A binder for this site on the DUF1456 family protein had to fit a surface crowded with arginines and lysines, interrupted by acidic residues and a few hydrophobic side chains. The problem was to pair charges and cover nonpolar patches across both helices and loops. All structures and outcomes here were computed by comparing predicted complexes, and none was measured.

Target sequence: MINNDVLRSIRYMLDLSDGKVVELIHLADADAPVTKEDVQGFLKKDNEPGYLECGNQTLALFLDGLVFHRRGKDDSRPARPPEKRVTNNVVLKKLRVAFELKDVDMHEILEAAGLPISKPELSALFRQSDHKNFKLCGDQLLRNFLKGLTMRVRGNG

Starting minibinder: QLFDFNRNGRLSRSEARRYFQYILDFVRKRPLSQDDFVDFMNLFGMGDLVEDMLMVAGGRLTENDMEILREIMEFDDFMDDFNEFLEEQLQ

Modelled complex:
Amino acid sequence: MINNDVLRSIRYMLDLSDGKVVELIHLADADAPVTKEDVQGFLKKDNEPGYLECGNQTLALFLDGLVFHRRGKDDSRPARPPEKRVTNNVVLKKLRVAFELKDVDMHEILEAAGLPISKPELSALFRQSDHKNFKLCGDQLLRNFLKGLTMRVRGNG
Amino acid sequence: QLFDFNRNGRLSRSEARRYFQYILDFVRKRPLSQDDFVDFMNLFGMGDLVEDMLMVAGGRLTENDMEILREIMEFDDFMDDFNEFLEEQLQ
């Protein structure tokens, strides 16, 4: 998925204000040169006036900030560089860590979105890209995961 | 001979789970540096995930994090990764 679509999807999932999106980015890097106006541009569709492309570094910082927001940040640790390229696998990994999703949760989310996958396929999505059993996460899989997680977060069961 | 992995074929799923659980228990019981633990988990292709888990408050793996790592380990592939590790140590 393109970075803007990932950001819009998570912003909708968590009902985040533009200011909260900035806050999460700055939780990961207080010096990040991202403003509320930039976020407003990121949230536009590419055919709208004021559209601004969301870069990999900005999305990586947002995802790291989300992890820290949900699970706390260890301020005694030196800053770790953000992901240089935010693949669909990186998005899955950060969300799994942020929401503490066990295999049962991952399968339920994907089943609710109508795209169940096998246990070996699920495990392969979380291996490092240089591992022999690594599987690249396709756009359809990430879209359905975001849909299913949104249903879980916004839907009250 | 210390190990019979290559002579008798593969370990069962239950044996693979026990070896992985032993590794996790070893880390919990011994003062490994975070970098050493991440390097160890890289042998199984999970170092990046562990690194993200260790950056949260408390700076250590929770019981839920440990279960996630155990769940991701593909037991049929664990033996190949573990045998490669052991062969490197026996050189």

Replacements below always refer to the binder.

The first design, Asp35Glu + Arg70Lys, came out ahead of the start in the prediction. Both replacements preserved charge, and neither position touched the target steadily before or after. Elsewhere, binder Asn64 gained a hydrogen bond to target Lys102, and binder Asp81 packed against target His131 while Asp77 lost its packing on target Asn133. Any benefit was presumably indirect. The pair became the running best.

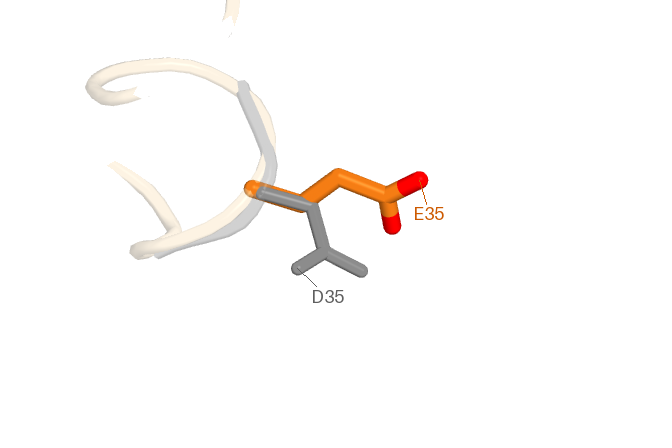
Asp35Glu, with no target residue near enough to draw; close-ups show the old side chain in gray, the new one in orange and target residues in blue. Only one of the repeated predictions is pictured each time, with dashes for its possible hydrogen bonds; only those that persist from model to model count as bonds in the text.

With Met55Ala + Ala57Asn, computed binding went up. Met55, in helix 3, had rested against target Phe68; the smaller alanine instead made a backbone hydrogen bond with target Asp74. In the following loop, Asn57 kept the backbone bond to target Gly72 and added one to Arg71. Binder Val56 now lay against target Val67, Phe68 and Gly72, suggesting that the segment had settled closer, although binder Glu51 lost its salt bridge to target Arg80. Both replacements were kept.

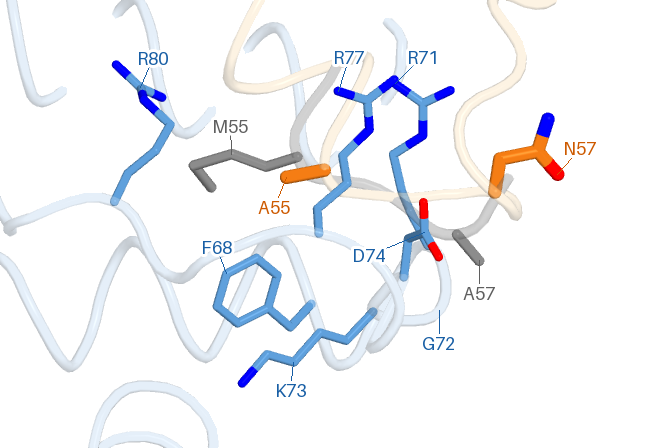
Met55Ala + Ala57Asn near target Phe68, Arg71, Gly72 and Asp74.

Asp52Glu + Leu54Tyr, both in helix 3, was predicted to weaken binding. The longer glutamate kept salt bridges to target Arg80 and Lys94 and reached Lys93, but it also approached the like charge of target Glu83. Binder Asp48 and Leu49 lost their contacts with Lys93. Tyr54 gave up the leucine's packing and backbone hydrogen bond with target Arg77. Either replacement could have been responsible, and neither was retained.

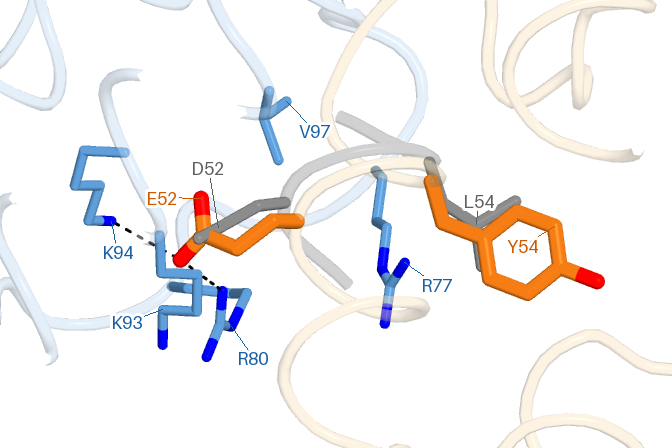
Asp52Glu + Leu54Tyr with target Arg77, Arg80, Lys93, Lys94 and Val97.

Asp48Ser + Ile72Leu also came out behind in the prediction. Serine reduced helix 3's salt bridge with target Lys93 to a hydrogen bond, though it added contacts with Gln128. In helix 4, Leu72 stayed against target Phe126 and made backbone hydrogen bonds to Ser123 and Arg127, but left Arg96. The lost charge pair was one plausible cost. The running best stood.

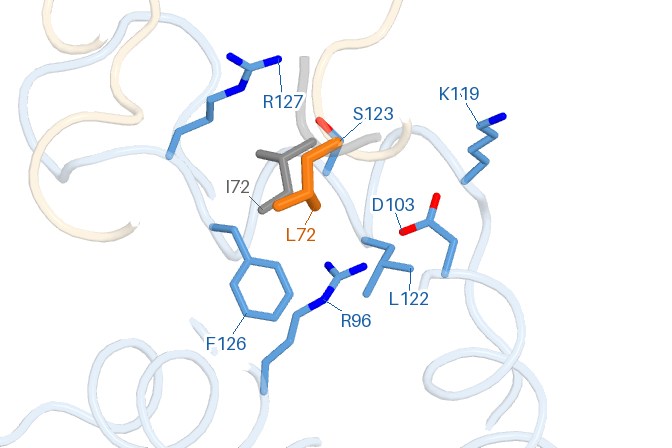
Ile72Leu among target Arg96, Ser123, Phe126 and Arg127.

Computed binding fell sharply with Met46Gln + Leu49Val + Asn57Thr + Asn64Tyr. In the running best, Met46 had only grazed target Gln128, Leu49 had packed against Lys93 and Phe126, Asn57 had bonded to the Arg71 and Gly72 backbone, and Asn64 had met Glu100 and Lys102. The variant could not be placed reliably on the target, so no new contacts were available to explain the drop. It was discarded.

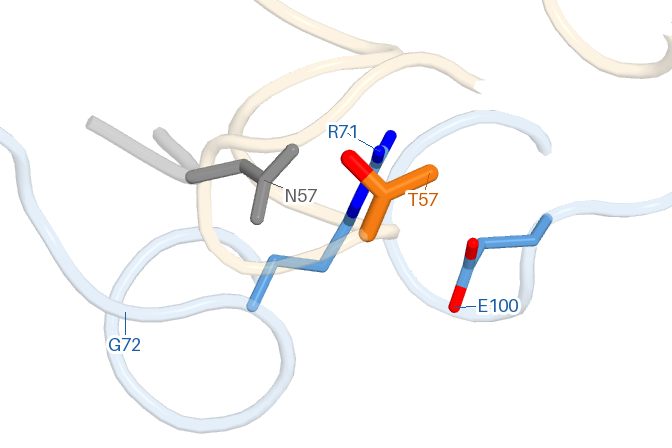
Asn57Thr, laid onto the earlier design's pose, near target Arg71, Gly72 and Glu100.

Ala16Leu + Met46Tyr + Leu49Phe + Phe75Ser was predicted to boost binding. Tyr46, in helix 3, lay against target Phe126 and Arg127 and hydrogen-bonded to Ser123 and Arg127, a natural use of a ring tipped with a hydroxyl. Phe49 extended the leucine's packing to target Arg96 and Val97; the long stems of basic residues can offer good nonpolar surface. Loop residue Ser75 bonded to target Ser123 where phenylalanine had made no steady contact, and position 16 remained off the interface. All four were carried forward, with their individual shares unresolved.

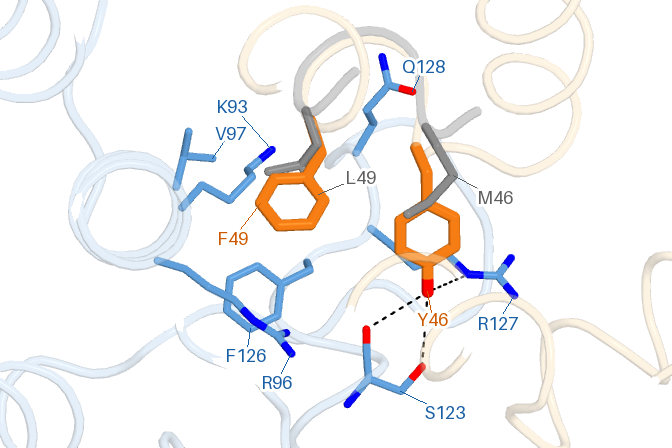
Leu49Phe + Met46Tyr against target Lys93, Arg96, Val97, Ser123, Phe126 and Arg127.

Tyr46Gln + Asn64His was predicted to diminish binding greatly. Glutamine lost the tyrosine's hydrogen bonds and merely brushed target Phe126, Arg127 and Gln128. His64, in helix 4, packed against target Glu100 and Lys102 as asparagine had. The contacts pointed toward position 46, though the pairing left that unproven. Neither replacement was kept.

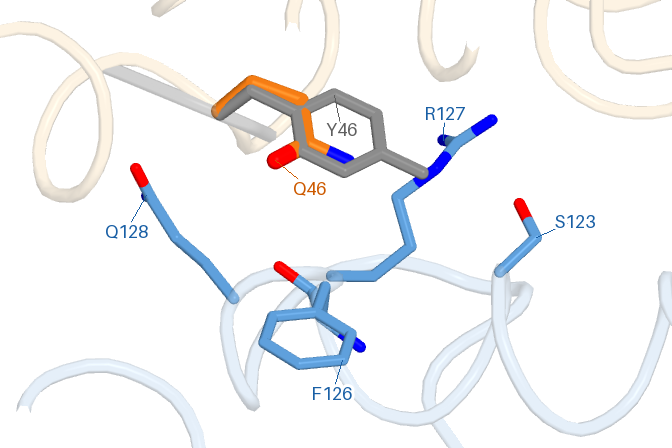
Tyr46Gln beside target Ser123, Phe126, Arg127 and Gln128.

Gly45Gln + Glu67Gln came out far behind in the prediction. Gln45 preserved the loop's backbone bond with target Gln128 and added packing against Gln128 and His131, while Gln67 in helix 4 still touched target Lys102. These contacts did not explain the loss. The loop may have needed glycine's backbone freedom, or removing an acid may have reduced attraction to this basic surface. The binder's Glu51 salt bridge and one Asn57 backbone bond also disappeared, and the design was set aside.

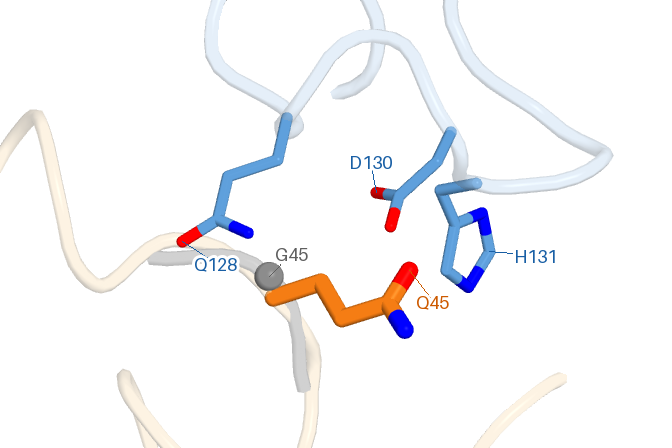
Gly45Gln near target Gln128, Asp130 and His131.

Leu32Ser alone was predicted to strengthen binding. Neither residue at this helix 2 position made steady contact with the target, and no contacts were gained or lost elsewhere, so the interface offered no explanation. This design became the running best.

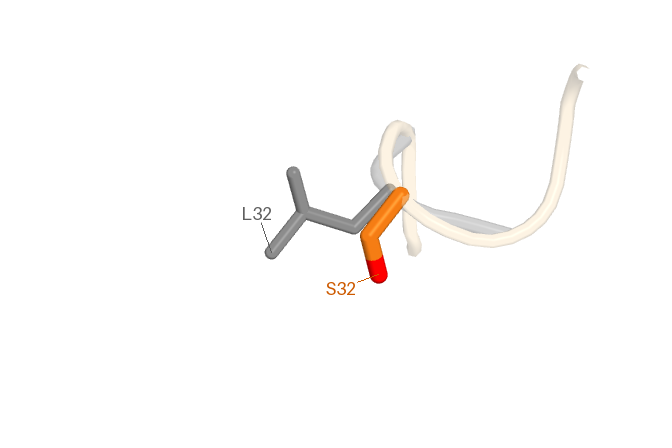
Leu32Ser, with no target residue close enough to draw.

Computed binding went down steeply with Asp48Ser + Phe78Arg. Serine again traded the salt bridge to target Lys93 for a hydrogen bond, while removing a like charge near Glu83. In helix 5, Phe78 had scarcely reached target Arg127; arginine packed against it, bringing two positive charges together. Both replacements made the binder more positive against a basic site, a likely disadvantage. They were dropped.

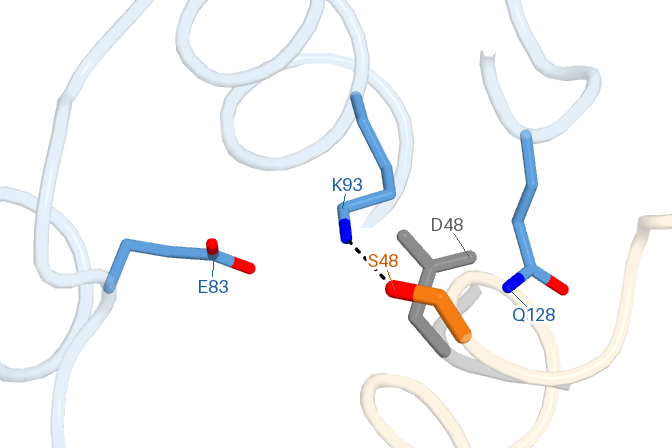
Asp48Ser with target Glu83, Lys93 and Gln128.

Tyr46Ile + Phe49Leu left predicted binding about the same. Ile46 retained only the backbone bond to target Gln128, and Leu49 just skimmed Lys93 and Val97. Added packing by binder Val56 on target Val67 and Gly72, and by binder Ile68 on target Arg96, may have compensated. The aromatic contacts were therefore not indispensable, but the running best kept both rings.

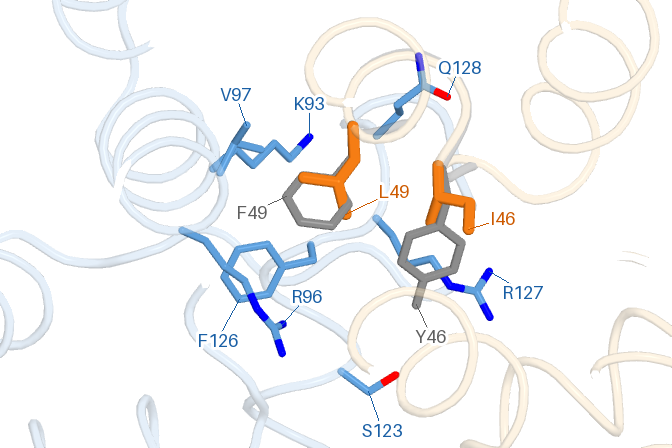
Tyr46Ile + Phe49Leu near target Lys93, Val97, Phe126 and Gln128.

Phe49Leu + Val56Gly came out behind in the prediction. Leu49 packed only against target Lys93, and glycine removed the loop's packing on target Phe68 and Arg71. Because Leu49 had been tolerated alongside Ile46, losing the valine seemed the likelier cause. The pair was not adopted.

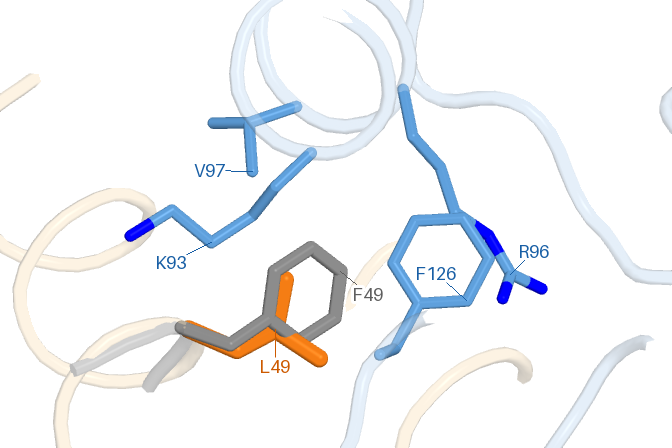
Phe49Leu with target Lys93, Arg96, Val97 and Phe126.

Computed binding held roughly steady with Glu51Arg + Glu84Gln. Arg51 in helix 3 still packed against target Arg80 but exchanged a salt bridge for a like-charge approach, and Gln84 in helix 5 lost the bridge to target Lys132. New hydrogen bonds from binder Asn42 and Asp48 to target Gln128 may have offset this, or these bridges contributed little. The running best was unchanged.

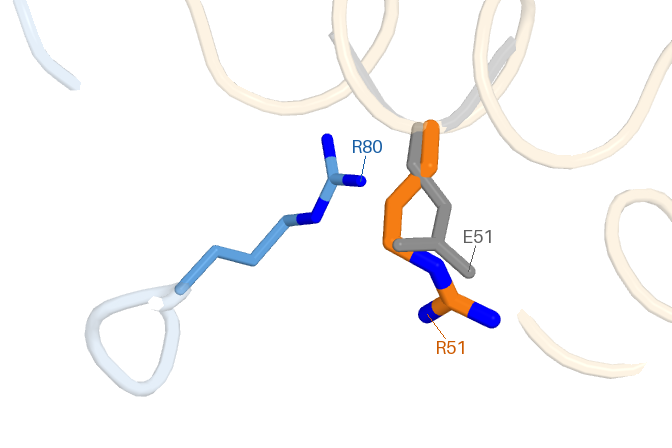
Glu51Arg beside target Arg80.

Gly58Ala made no clear difference to predicted binding. The loop glycine had barely reached target Asp74, and alanine only grazed Gly72 and Asp74. The added methyl group apparently found little to cover, and glycine stayed.

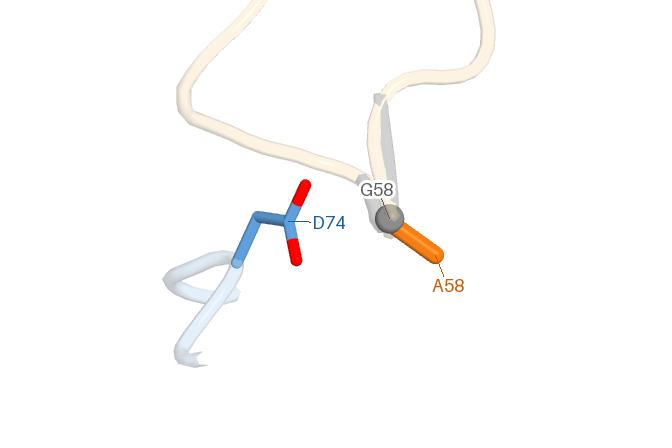
Gly58Ala near target Asp74.

Tyr46Arg + Val56Gly was predicted to weaken binding substantially. Arg46 kept hydrogen bonds to target Ser123 and packing on Phe126 and Arg127, but placed a positive charge beside Arg127 and lost the bonds to Arg127 and Gln128. Gly56 again forfeited the packing on target Phe68 and Arg71, and binder Ala55 lost its backbone bond with target Asp74. Repulsion and a looser loop may both have contributed. Neither replacement was kept.

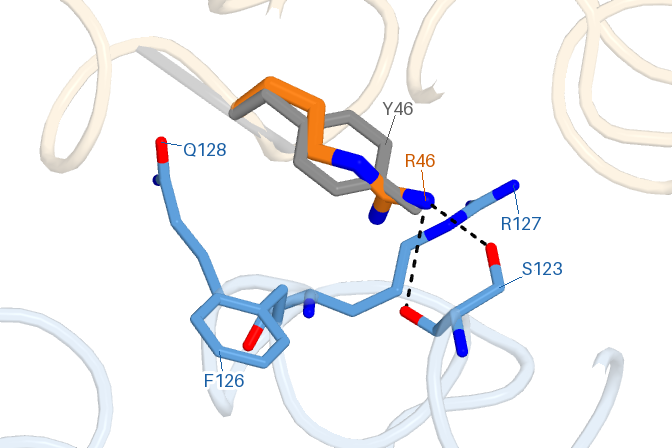
Tyr46Arg with target Ser123, Phe126, Arg127 and Gln128.

The best design overall was the one completed by Leu32Ser, which came out far ahead of the start in the prediction, with a confidently modelled interface. It carried Ala16Leu + Leu32Ser + Asp35Glu + Met46Tyr + Leu49Phe + Met55Ala + Ala57Asn + Arg70Lys + Phe75Ser.

Final sequence: QLFDFNRNGRLSRSELRRYFQYILDFVRKRPSSQEDFVDFMNLFGYGDFVEDMLAVNGGRLTENDMEILKEIMESDDFMDDFNEFLEEQLQ

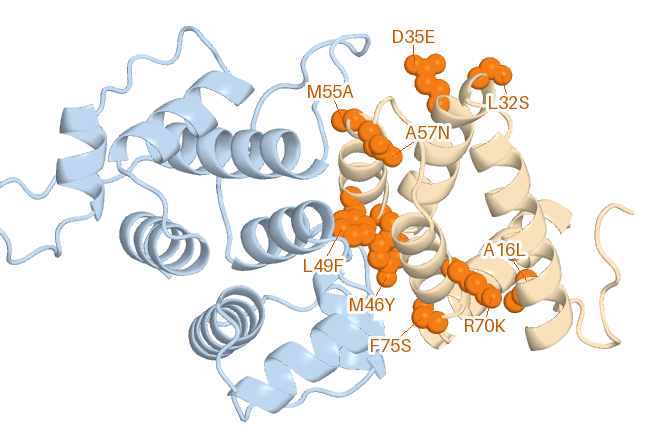
The final complex, with the target in pale blue, the binder in pale orange and side chains that differ from the start as orange spheres.

The predictions favored an interface carried largely by helix 3 and its flanking loops. Binder positions 46 and 49 suited hydrophobic side chains facing the region around target Phe126 and Val97: tyrosine and phenylalanine made extensive contacts, although isoleucine and leucine together did about as well. Val56 covered target Phe68, flanked by Ala55 and Asn57 making backbone bonds, and Gly45 bonded to the backbone of target Gln128. Binder Asp48 and Asp52 paired with target Lys93, Lys94 and Arg80, whereas the acids at 51 and 84 appeared dispensable. Helix 4 added untested support, with Asp65 and Glu71 meeting target Arg71 and Arg96, and Ile68 packing near Leu101.

The predictions disfavored designs with serine at binder position 48, glycine at 56, glutamine at 45 or 46, or an arginine placed beside target Arg127. Each of these appeared only alongside other replacements, so they remained cautions rather than isolated effects.